Changes to an antibody against the ABM domain-containing protein from Aerococcus

Target, ABM domain-containing protein from Aerococcus: MFVILQKITTEAEHTEDVIKKLGDREIITEQDGFVDMSVLKGEEQEDGKDVIFVIGRWENKDAWAAWEASDKRDQPNDPDKAEIVSMTAGKFDSQVILESK

Starting antibody, heavy chain variable domain (HC) and light chain variable domain (LC), each numbered sequentially: VH: EVQLVESGGGLVQPGGSLRLSCAASGFNFELYKINWVRQAPGKGLEWVGFIRDAEDFYTTEYSTSVKGRFTISRDNSKNTLYLQMNSLRAEDTAVYYCARVLFFGNLDFWGQGTLVTVSS VL: DIQMTQSPSSLSASVGDRVTITCRASSSVNSLHWYQQKPGKAPKLLIYDSSTLQSGVPSRFSGSGSGTDYTLTISSLQPEDFATYYCQQFDPYTYTFGQGTKLEIK

A model of the two together, with the target as the first chain:
């Protein structure tokens, strides 16, 4: 499984709008090899700001690379960049280590 | 207020090198893709290349006319975009603009430009 | 690479005229943008995504088109509209400008 992890920092007044707009990105669900996307809202703030993580799961790196190369990105309904304080992203190979029976 | 200010232009001989800077302010620089676009005197606009944002891991793309000779980089701690130009040729003589991407590839803000003259 | 061809390359028109500039792509594009550039100045975004006016652009400017054929129209030319106009397309790897259309008074 190939994973894109984003850490997003927001002012508290903008956090719910950012999360909503991330969920409005339904076009990504049509991409071959997309598995799912989760938003994690941190229970604690950093320096008085909210922290959220976005976990995008892909079947493999090539599926994500096809999405990166697509012209379907940078949509008008994406989160307003003025509502975001900062963002960092990482690429990861993942596997399930333990699974419920 | 959104601003983009290019600097570092000047006169350089063929085969030489020059580094341009684009200082950004008034917006969250790391969240925007930024282009370099050039315009030779009396000519049209020509795309040079661009650097992607944090979401896309700051990767770069170049026009075929400059690929292998020019390198785009950014220093997000200084809100500054760079264009390293090597192996300069007379046809690289132009005003160089930096321009940010909003969405759909539109360039909604441009700097004032900086002149590069490549001449013997 | 997609080529963008503007027509005409230049034109002369009078204040109050209706002016139409066309842009043709060598293959279908999804989004096309229009820029105005006055002598000695940086380009300015006028219209994005074929037909949407940028904030602060007068309503006499309009854009239309899809696929390979796009137009920029000025419904009643004003003295400040004398400039060079560029169309531009992108894909995730490249940006392409038309060669420009110079609009002159006369």
């Amino acid at each position: 499984m190939f994973v894109i992890l984003q850490k997003i920092t927001t002012e508290a007044e903008h956090t719910e709008d950012v999360i909503k707009k991330l969920g409005d990105r339904e076009i990504i669900t049509e991409q071959d090899g997309f598995v799912d996307m989760s938003v994690l809202k941190g229970e604690e703030q950093e320096d008085g700001k909210d922290v959220i993580f976005v976990i995008g799961r892909w079947e493999n790196k090539d599926a994500w690379a096809a999405w990166e190369a697509s012209d379907k990105r940078d949509q008008p309904n994406d989160p307003d960049k003025a509502e975001i304080v900062s963002m960092t992203a990482g690429k990861f190979d993942s596997q399930v280590i333990l699974e419920s029976k | 207020e959104v601003q983009l200010v290019e600097s570092g232009g000047g006169l350089v001989q063929p085969g030489g090198s020059l580094r341009l800077s684009c200082a950004a302010s008034g917006f969250n620089f790391e969240l925007y893709k930024i282009n370099w676009v050039r315009q030779a005197p009396g000519k049209g606009l020509e795309w040079v290349g661009f650097i992607r944002d944090a979401e896309d891991f700051y990767t770069t793309e170049y026009s075929t006319s400059v690929k292998g000779r020019f390198t785009i980089s950014r220093d997000n701690s200084k809100n500054t975009l760079y264009l390293q130009m090597n192996s300069l040729r007379a046809e690289d003589t132009a005003v160089y603009y930096c321009a940010r991407v909003l969405f759909f590839g539109n360039l909604d803000f441009w700097g004032q430009g900086t002149l590069v003259t490549v001449s013997s | 690479d997609i080529q963008m061809t503007q027509s005409p390359s230049s034109l002369s028109a009078s204040v109050g005229d209706r002016v139409t500039i066309t842009c043709r792509a060598s293959s279908s594009v999804n989004s096309l943008h229009w820029y105005q550039q006055k002598p000695g100045k940086a380009p300015k975004l006028l219209i994005y995504d074929s037909s949407t006016l940028q904030s602060g652009v007068p309503s006499r400017f309009s854009g239309s088109g899809s696929g390979t054929d796009y137009t920029l129209t000025i419904s009643s030319l004003q003295p400040e509209d004398f400039a060079t106009y560029y169309c531009q397309q992108f894909d995730p790897y490249t940006y392409t400008f038309g060669q420009g259309t110079k609009l002159e008074i006369k």

The structures and the effects on binding described here are computed, reasonable guesses from a prediction model at best, and none has been measured.

1. The first mutant carried glycine in place of HC Leu102, in CDR-H3, and valine in place of LC Asn30, in CDR-L1. Leu102 made only slight contact with target Lys81, while Asn30 hydrogen-bonded to target Asp71. Computed binding went down by a wide margin, and the starting antibody stayed the reference. The model could not place the mutant reliably, so there are no new contacts to read. One change removed a greasy side chain and the other a polar one; which mattered more cannot be told.

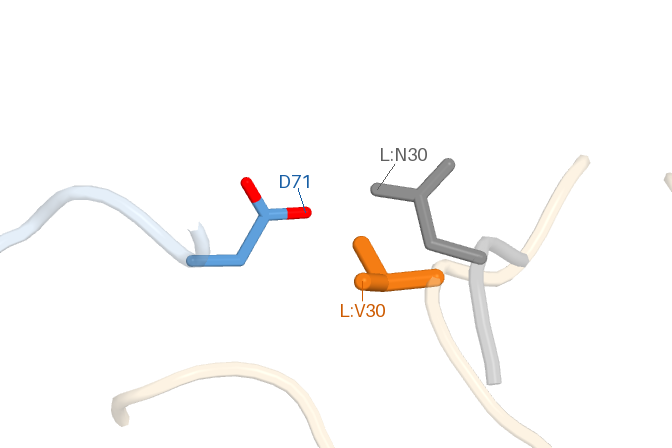
Valine (orange) in place of LC Asn30 (gray), laid onto the earlier design's pose, with target Asp71 in blue. The close-ups each come from a single predicted structure, whose polar contacts are dashed; only those that persist from model to model count as bonds in the text.

2. Next came phenylalanine in place of HC Leu31, in CDR-H1, and glutamate in place of HC Asp56, in CDR-H2. Leu31 packed against target Lys81 and Ile84, and its backbone hydrogen-bonded to Lys81. Asp56 formed a salt bridge with target Arg73, though it also sat near the like-charged Glu68. The mutant ranked far lower, and the reference was kept. Its predicted pose was too uncertain to interpret. Both new side chains are larger than the old ones, so crowding is a possible cause.

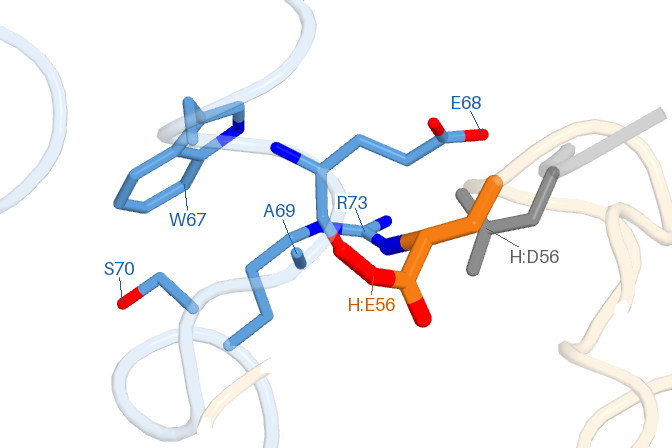
Glutamate in place of HC Asp56, with target Trp67, Glu68, Ala69, Ser70 and Arg73.

3. Two aromatic residues were changed together: asparagine in place of HC Tyr32, in CDR-H1, and histidine in place of HC Phe57, in CDR-H2. Tyr32 lay against target Lys81. Phe57 filled a greasy patch made by target Ile4, Trp64, Ala89, Gly90 and Lys91. Predicted binding dropped steeply, so neither change was carried forward. No dependable arrangement emerged for the mutant. Both replacements are more polar than the originals, which probably suits these packing positions poorly.

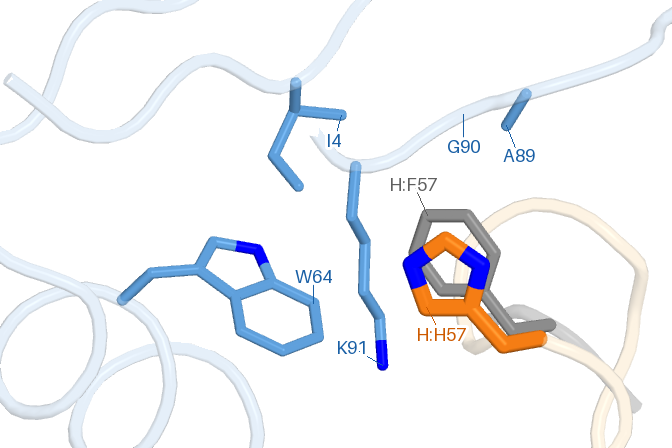
Histidine in place of HC Phe57, laid onto the earlier design's pose, with target Ile4, Trp64, Ala89, Gly90 and Lys91.

4. Here tyrosine took the place of HC Phe104, in CDR-H3, and asparagine the place of LC Asp91, in CDR-L3. Phe104 packed on target Pro76; Asp91 had no lasting contact with the target. The mutant ranked higher, and with both changes it became the reference. Tyr104 kept the packing on Pro76, and a hydrogen bond appeared between its backbone and that of target Asp74. Asn91 still had no steady contact. The proline likely favors an aromatic ring, which both residues offer, but the two changes were not separated.

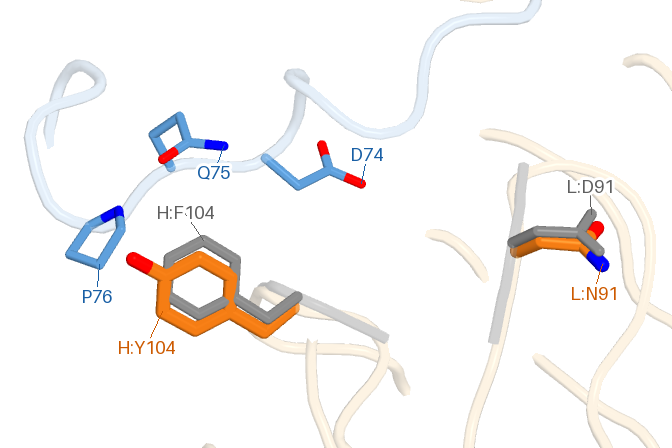
Tyrosine in place of HC Phe104 and asparagine in place of LC Asp91, with target Asp74, Gln75 and Pro76.

5. Tryptophan then stood in place of HC Tyr104, and lysine in place of LC Tyr93, in CDR-L3. Tyr104 had the Pro76 packing and the backbone hydrogen bond to Asp74 just described, and Tyr93 packed on target Ala69. Computed binding was about level with the reference, which did not change. Trp104 still packed on Pro76 but lost the bond to Asp74, and Lys93 only grazed Ala69. Keeping an aromatic ring at 104 may have helped hold the ranking steady.

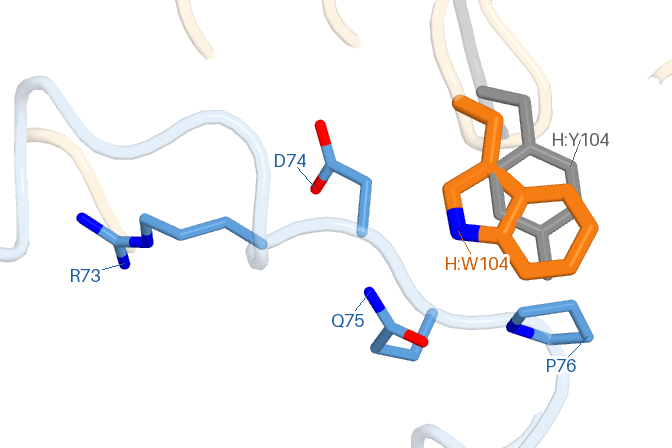
Tryptophan in place of HC Tyr104, with target Arg73, Asp74, Gln75 and Pro76.

6. Arginine in place of HC Tyr32 was combined with asparagine in place of HC Leu102. Both original residues faced target Lys81, Tyr32 by packing and Leu102 by a light touch. This mutant fell far below the reference, which stood. Again the model offered no pose worth trusting. Arginine brings a positive charge toward a lysine, so repulsion may have contributed, although the change at Leu102 came with it.

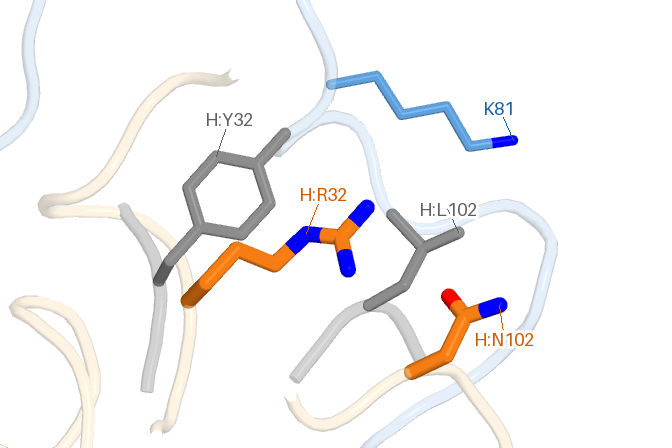
Arginine in place of HC Tyr32 and asparagine in place of HC Leu102, with target Lys81.

7. The opposite charge came next at the same heavy-chain position: aspartate in place of HC Tyr32, together with isoleucine in place of LC Tyr93. The old residues packed on target Lys81 and Ala69, respectively. Predicted binding went down, and the reference remained as it was. Asp32 did form a salt bridge with Lys81, while Ile93 made only marginal contact with Ala69 and Asp71. Elsewhere, HC Glu30 lost its hydrogen bond to the backbone of target Met87, and HC Tyr104 its backbone bond to Asp74. One salt bridge probably did not repay the loss of two aromatic side chains.

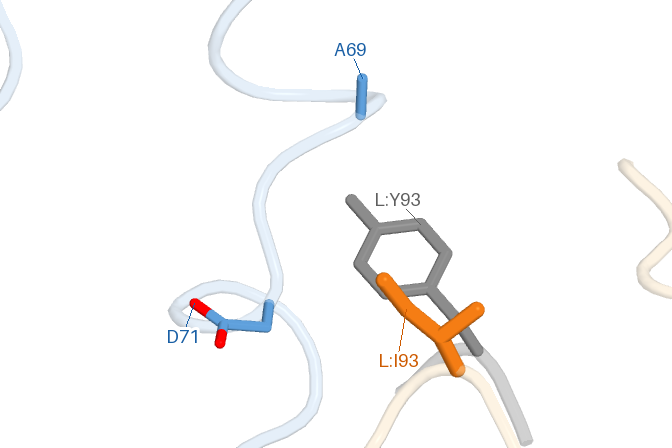
Isoleucine in place of LC Tyr93, with the old binder laid onto the new pose and target Ala69 and Asp71 shown.

8. Two conservative changes fell side by side in CDR-H1: aspartate in place of HC Glu30 and isoleucine in place of HC Leu31. Glu30 packed on target Ser86 and hydrogen-bonded to the backbone of Met87. Leu31 packed on Lys81 and Ile84, with a backbone hydrogen bond to Lys81. The mutant ranked lower and was not adopted. Asp30 had no steady contact left; Ile31 kept its packing but lost the hydrogen bond. Aspartate is shorter than glutamate and perhaps could not reach the strand.

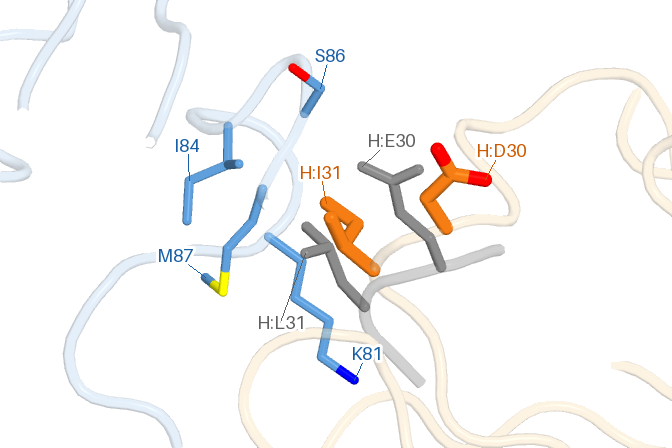
Isoleucine in place of HC Leu31 and aspartate in place of HC Glu30, with target Lys81, Ile84, Ser86 and Met87.

9. Phenylalanine in place of HC Glu30 was paired with leucine in place of HC Phe103, in CDR-H3. Glu30 held the contacts with target Ser86 and Met87 given above, and Phe103 packed on Asp74 and Pro76. Computed binding collapsed, leaving the reference in place, and the mutant had no reliable pose. Phenylalanine cannot supply glutamate's hydrogen bond and leucine has no ring; either loss could be to blame.

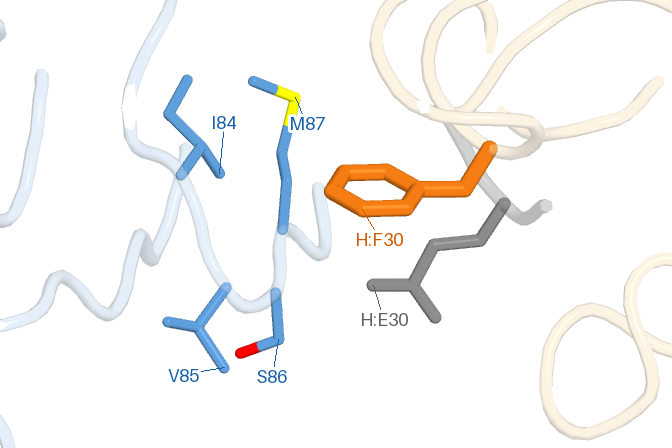
Phenylalanine in place of HC Glu30, with target Ile84, Val85, Ser86 and Met87.

10. Aspartate in place of HC Tyr32 was tried again, this time with valine in place of HC Phe57. Tyr32 packed on target Lys81, and Phe57 on Ile4, Trp64, Ala89, Gly90 and Lys91. The mutant ranked below the reference, so both original residues stayed. Asp32 once more paired with Lys81. Val57 still touched Ala89, Gly90 and Lys91 but no longer Ile4 or Trp64, and LC Pro92 lost its packing on Ser70 and Asp71. Valine is probably too small to fill the space phenylalanine did.

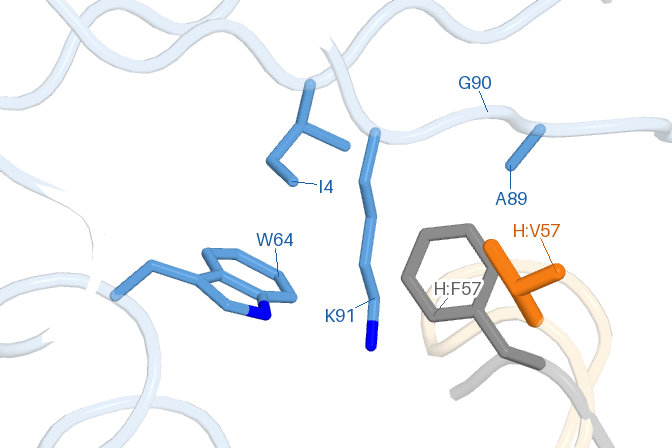
Valine in place of HC Phe57, with target Ile4, Trp64, Ala89, Gly90 and Lys91.

11. On the light chain, aspartate replaced both LC Asn30 and LC Asn91, the second change restoring the starting residue. Asn30 hydrogen-bonded to target Asp71; Asn91 had no steady contact. Predicted binding hardly moved, and the reference kept both asparagines. Neither aspartate held a lasting contact, and LC Pro92 lost its packing on Asp71. The Asn30 hydrogen bond therefore seems to count for little by itself in the prediction, unless the other change masked its loss.

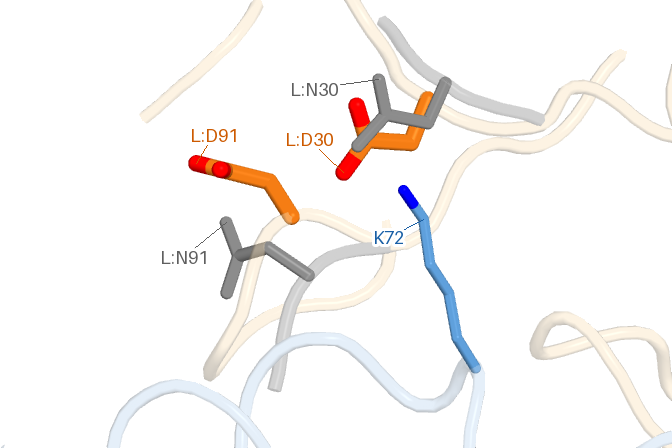
Aspartate in place of LC Asn30 and LC Asn91, with the old binder laid onto the new pose and target Lys72 shown.

12. This mutant had lysine in place of HC Arg52, in CDR-H2, and glutamate in place of LC Pro92, in CDR-L3. Arg52 had no steady target contact, whereas Pro92 packed on Ala69, Ser70 and Asp71. Computed binding went up, and both changes entered the reference. Lys52 packed on target Glu68 and formed a salt bridge with it; Glu92 kept only a faint contact with Ala69. LC Phe90 now packed on Asp71. The new charge pairing is a plausible source of the gain, but arginine has the same charge, so charge alone does not explain the difference.

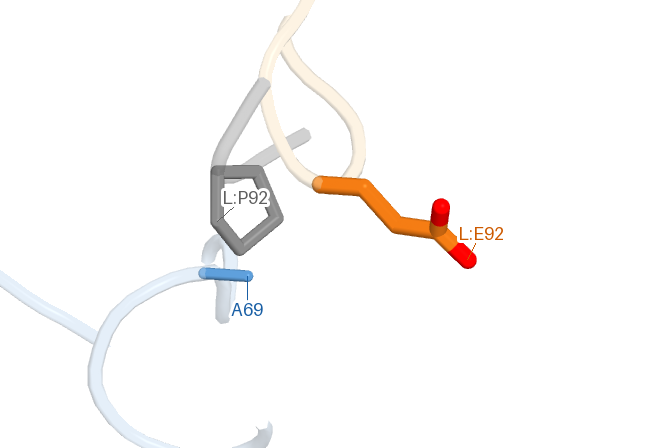
Glutamate in place of LC Pro92, with the old binder laid onto the new pose and target Ala69 shown.

13. Glycine went in place of HC Phe57, and leucine again in place of HC Phe103. Phe57 still occupied its greasy patch, and Phe103 now packed on target Gln75 and Pro76. The mutant ranked far lower than the reference, which was retained. The model had no settled view of how it would bind. Two aromatic side chains were lost at once, the likely reason for the drop, though their shares cannot be divided.

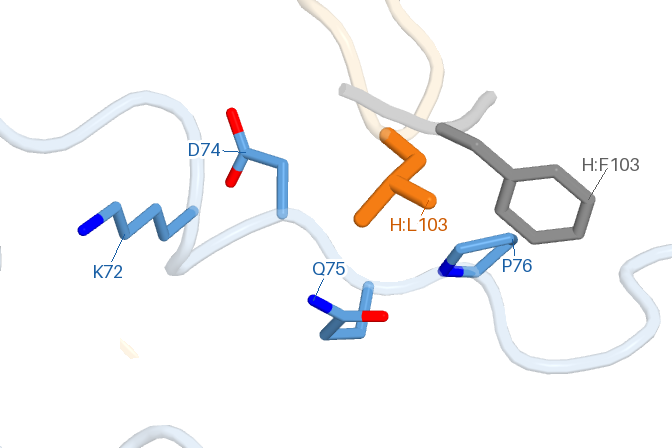
Leucine in place of HC Phe103, with target Lys72, Asp74, Gln75 and Pro76.

14. Threonine replaced HC Asp53, in CDR-H2, and serine replaced LC Asn91. Asp53 sat near target Asp74, a like charge, and Asn91 brushed against Asp71. There was essentially no change in predicted binding, and the reference was left alone. Thr53 made no steady contact, and Ser91 touched Asp71 as lightly as before. HC Leu31 lost its backbone hydrogen bond to Lys81 without a visible penalty. The repulsion between Asp53 and Asp74 may have cost little to begin with.

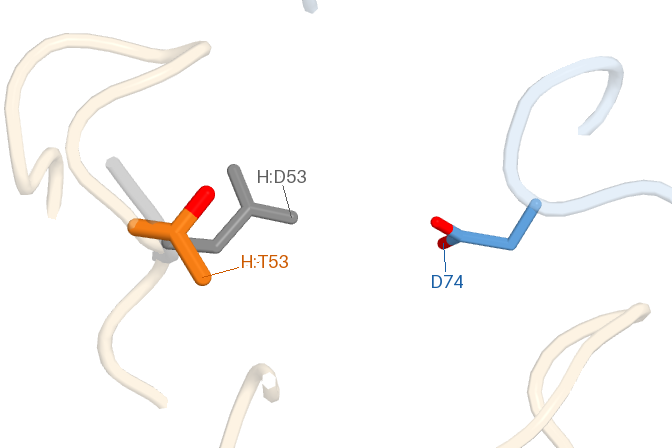
Threonine in place of HC Asp53, with target Asp74.

15. Aspartate in place of HC Glu55, in CDR-H2, was joined by arginine in place of LC Ser31, in CDR-L1. Glu55 formed salt bridges with target Arg25 and Arg73; Ser31 had no steady contact. Predicted binding fell sharply, and the reference held. No firm pose was available for the mutant. The shorter aspartate may not serve both arginines, but the added arginine on LC could also have done harm.

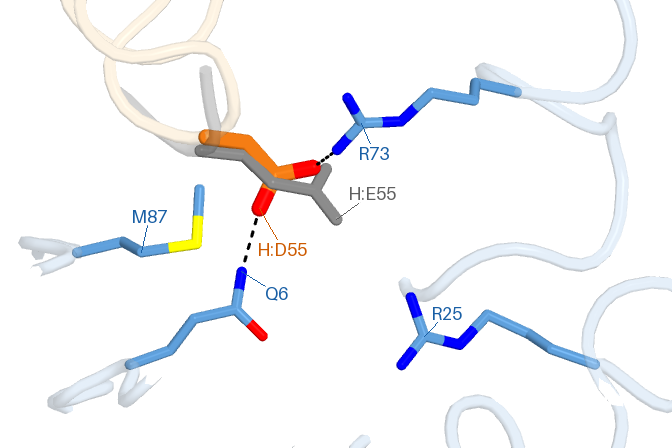
Aspartate in place of HC Glu55, with target Gln6, Arg25, Arg73 and Met87.

16. Tyrosine was placed at HC Phe103 and asparagine at LC Tyr93. Phe103 packed on target Gln75 and Pro76, while Tyr93 packed on Glu68 and Ala69 and hydrogen-bonded to Glu68. The mutant ranked far higher, and both changes passed into the reference. Tyr103 kept the same packing. Asn93 packed on Ala69, with a hydrogen bond between the two backbones, and LC Asn91 now packed on Asp71 and hydrogen-bonded to its backbone. Tyrosine retains the ring while adding polarity, but the contacts do not fully account for so large a gain.

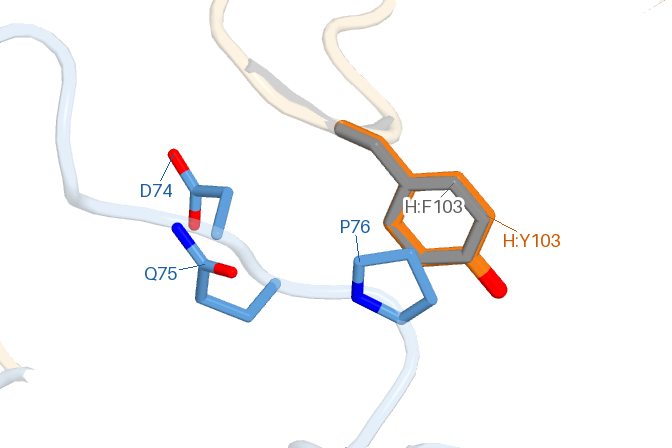
Tyrosine in place of HC Phe103, with target Asp74, Gln75 and Pro76.

17. Lysine in place of HC Tyr104 was combined with valine in place of LC Asn91. Tyr104 packed on target Gln75 and Pro76, hydrogen-bonded to Gln75 and shared a backbone bond with Asp74; Asn91 had the new contacts with Asp71. Computed binding went down by a large amount, so the reference was not altered. Lys104 kept the backbone bond and the Gln75 packing but left Pro76, Val91 barely met Asp71, and LC Asn93 lost its backbone bond to Ala69. Losing the ring beside the proline probably hurt, as may losing the polar side chain at 91.

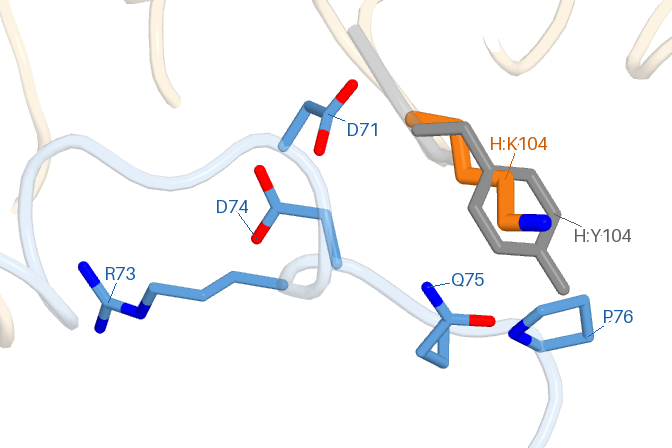
Lysine in place of HC Tyr104, with target Asp71, Arg73, Asp74, Gln75 and Pro76.

The best design overall was the mutant from paragraph 16, predicted to bind far better than the starting antibody. It carries Lys52, Tyr103 and Tyr104 on HC, and Asn91, Glu92 and Asn93 on LC.

Final antibody, HC and LC: VH: EVQLVESGGGLVQPGGSLRLSCAASGFNFELYKINWVRQAPGKGLEWVGFIKDAEDFYTTEYSTSVKGRFTISRDNSKNTLYLQMNSLRAEDTAVYYCARVLYYGNLDFWGQGTLVTVSS VL: DIQMTQSPSSLSASVGDRVTITCRASSSVNSLHWYQQKPGKAPKLLIYDSSTLQSGVPSRFSGSGSGTDYTLTISSLQPEDFATYYCQQFNENTYTFGQGTKLEIK

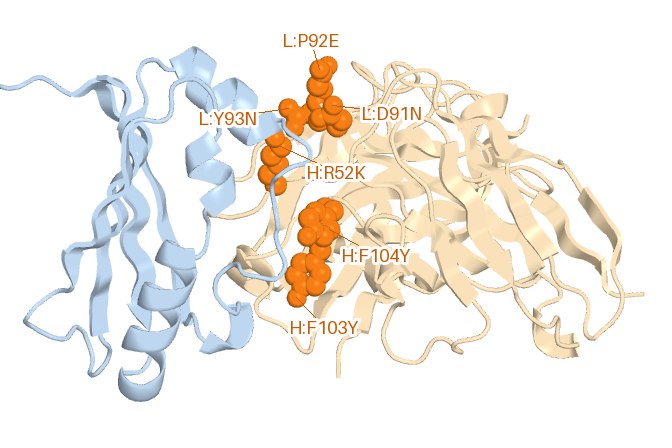
The whole final complex, with the target in pale blue, the binder in pale orange and the side chains that differ from the start as orange spheres.

For this target, the predictions favor a heavy chain that does most of the work. HC 57 wants a large greasy aromatic: histidine, valine and glycine all came with lower rankings. HC 32 also favors its tyrosine against target Lys81, since asparagine, arginine and aspartate each ranked lower, even when aspartate gained a salt bridge. At HC 103 and 104, beside target Pro76, aromatic rings are favored. Tyrosine was present in the mutants that gained, while leucine at 103 and lysine at 104 accompanied large losses.

Acidic side chains suit the positions facing target arginines and the nearby strand. Glutamate looks best at HC 30 and 55, and aspartate at HC 56, where changing the length coincided with losses. HC 31 favors leucine over phenylalanine or isoleucine, and lysine at HC 52 can pair with target Glu68. HC 102 is best left as leucine, though its contact is slight.

The light chain looks more tolerant. Small polar residues are favored at LC 91 and 93, near target Asp71 and Ala69, and LC 30 accepted aspartate but not clearly valine. What to avoid is trading aromatic packing for a lone charge, shortening the glutamates, or putting positive charge against Lys81. Every mutant carried two changes, so these position-by-position lessons remain inferences.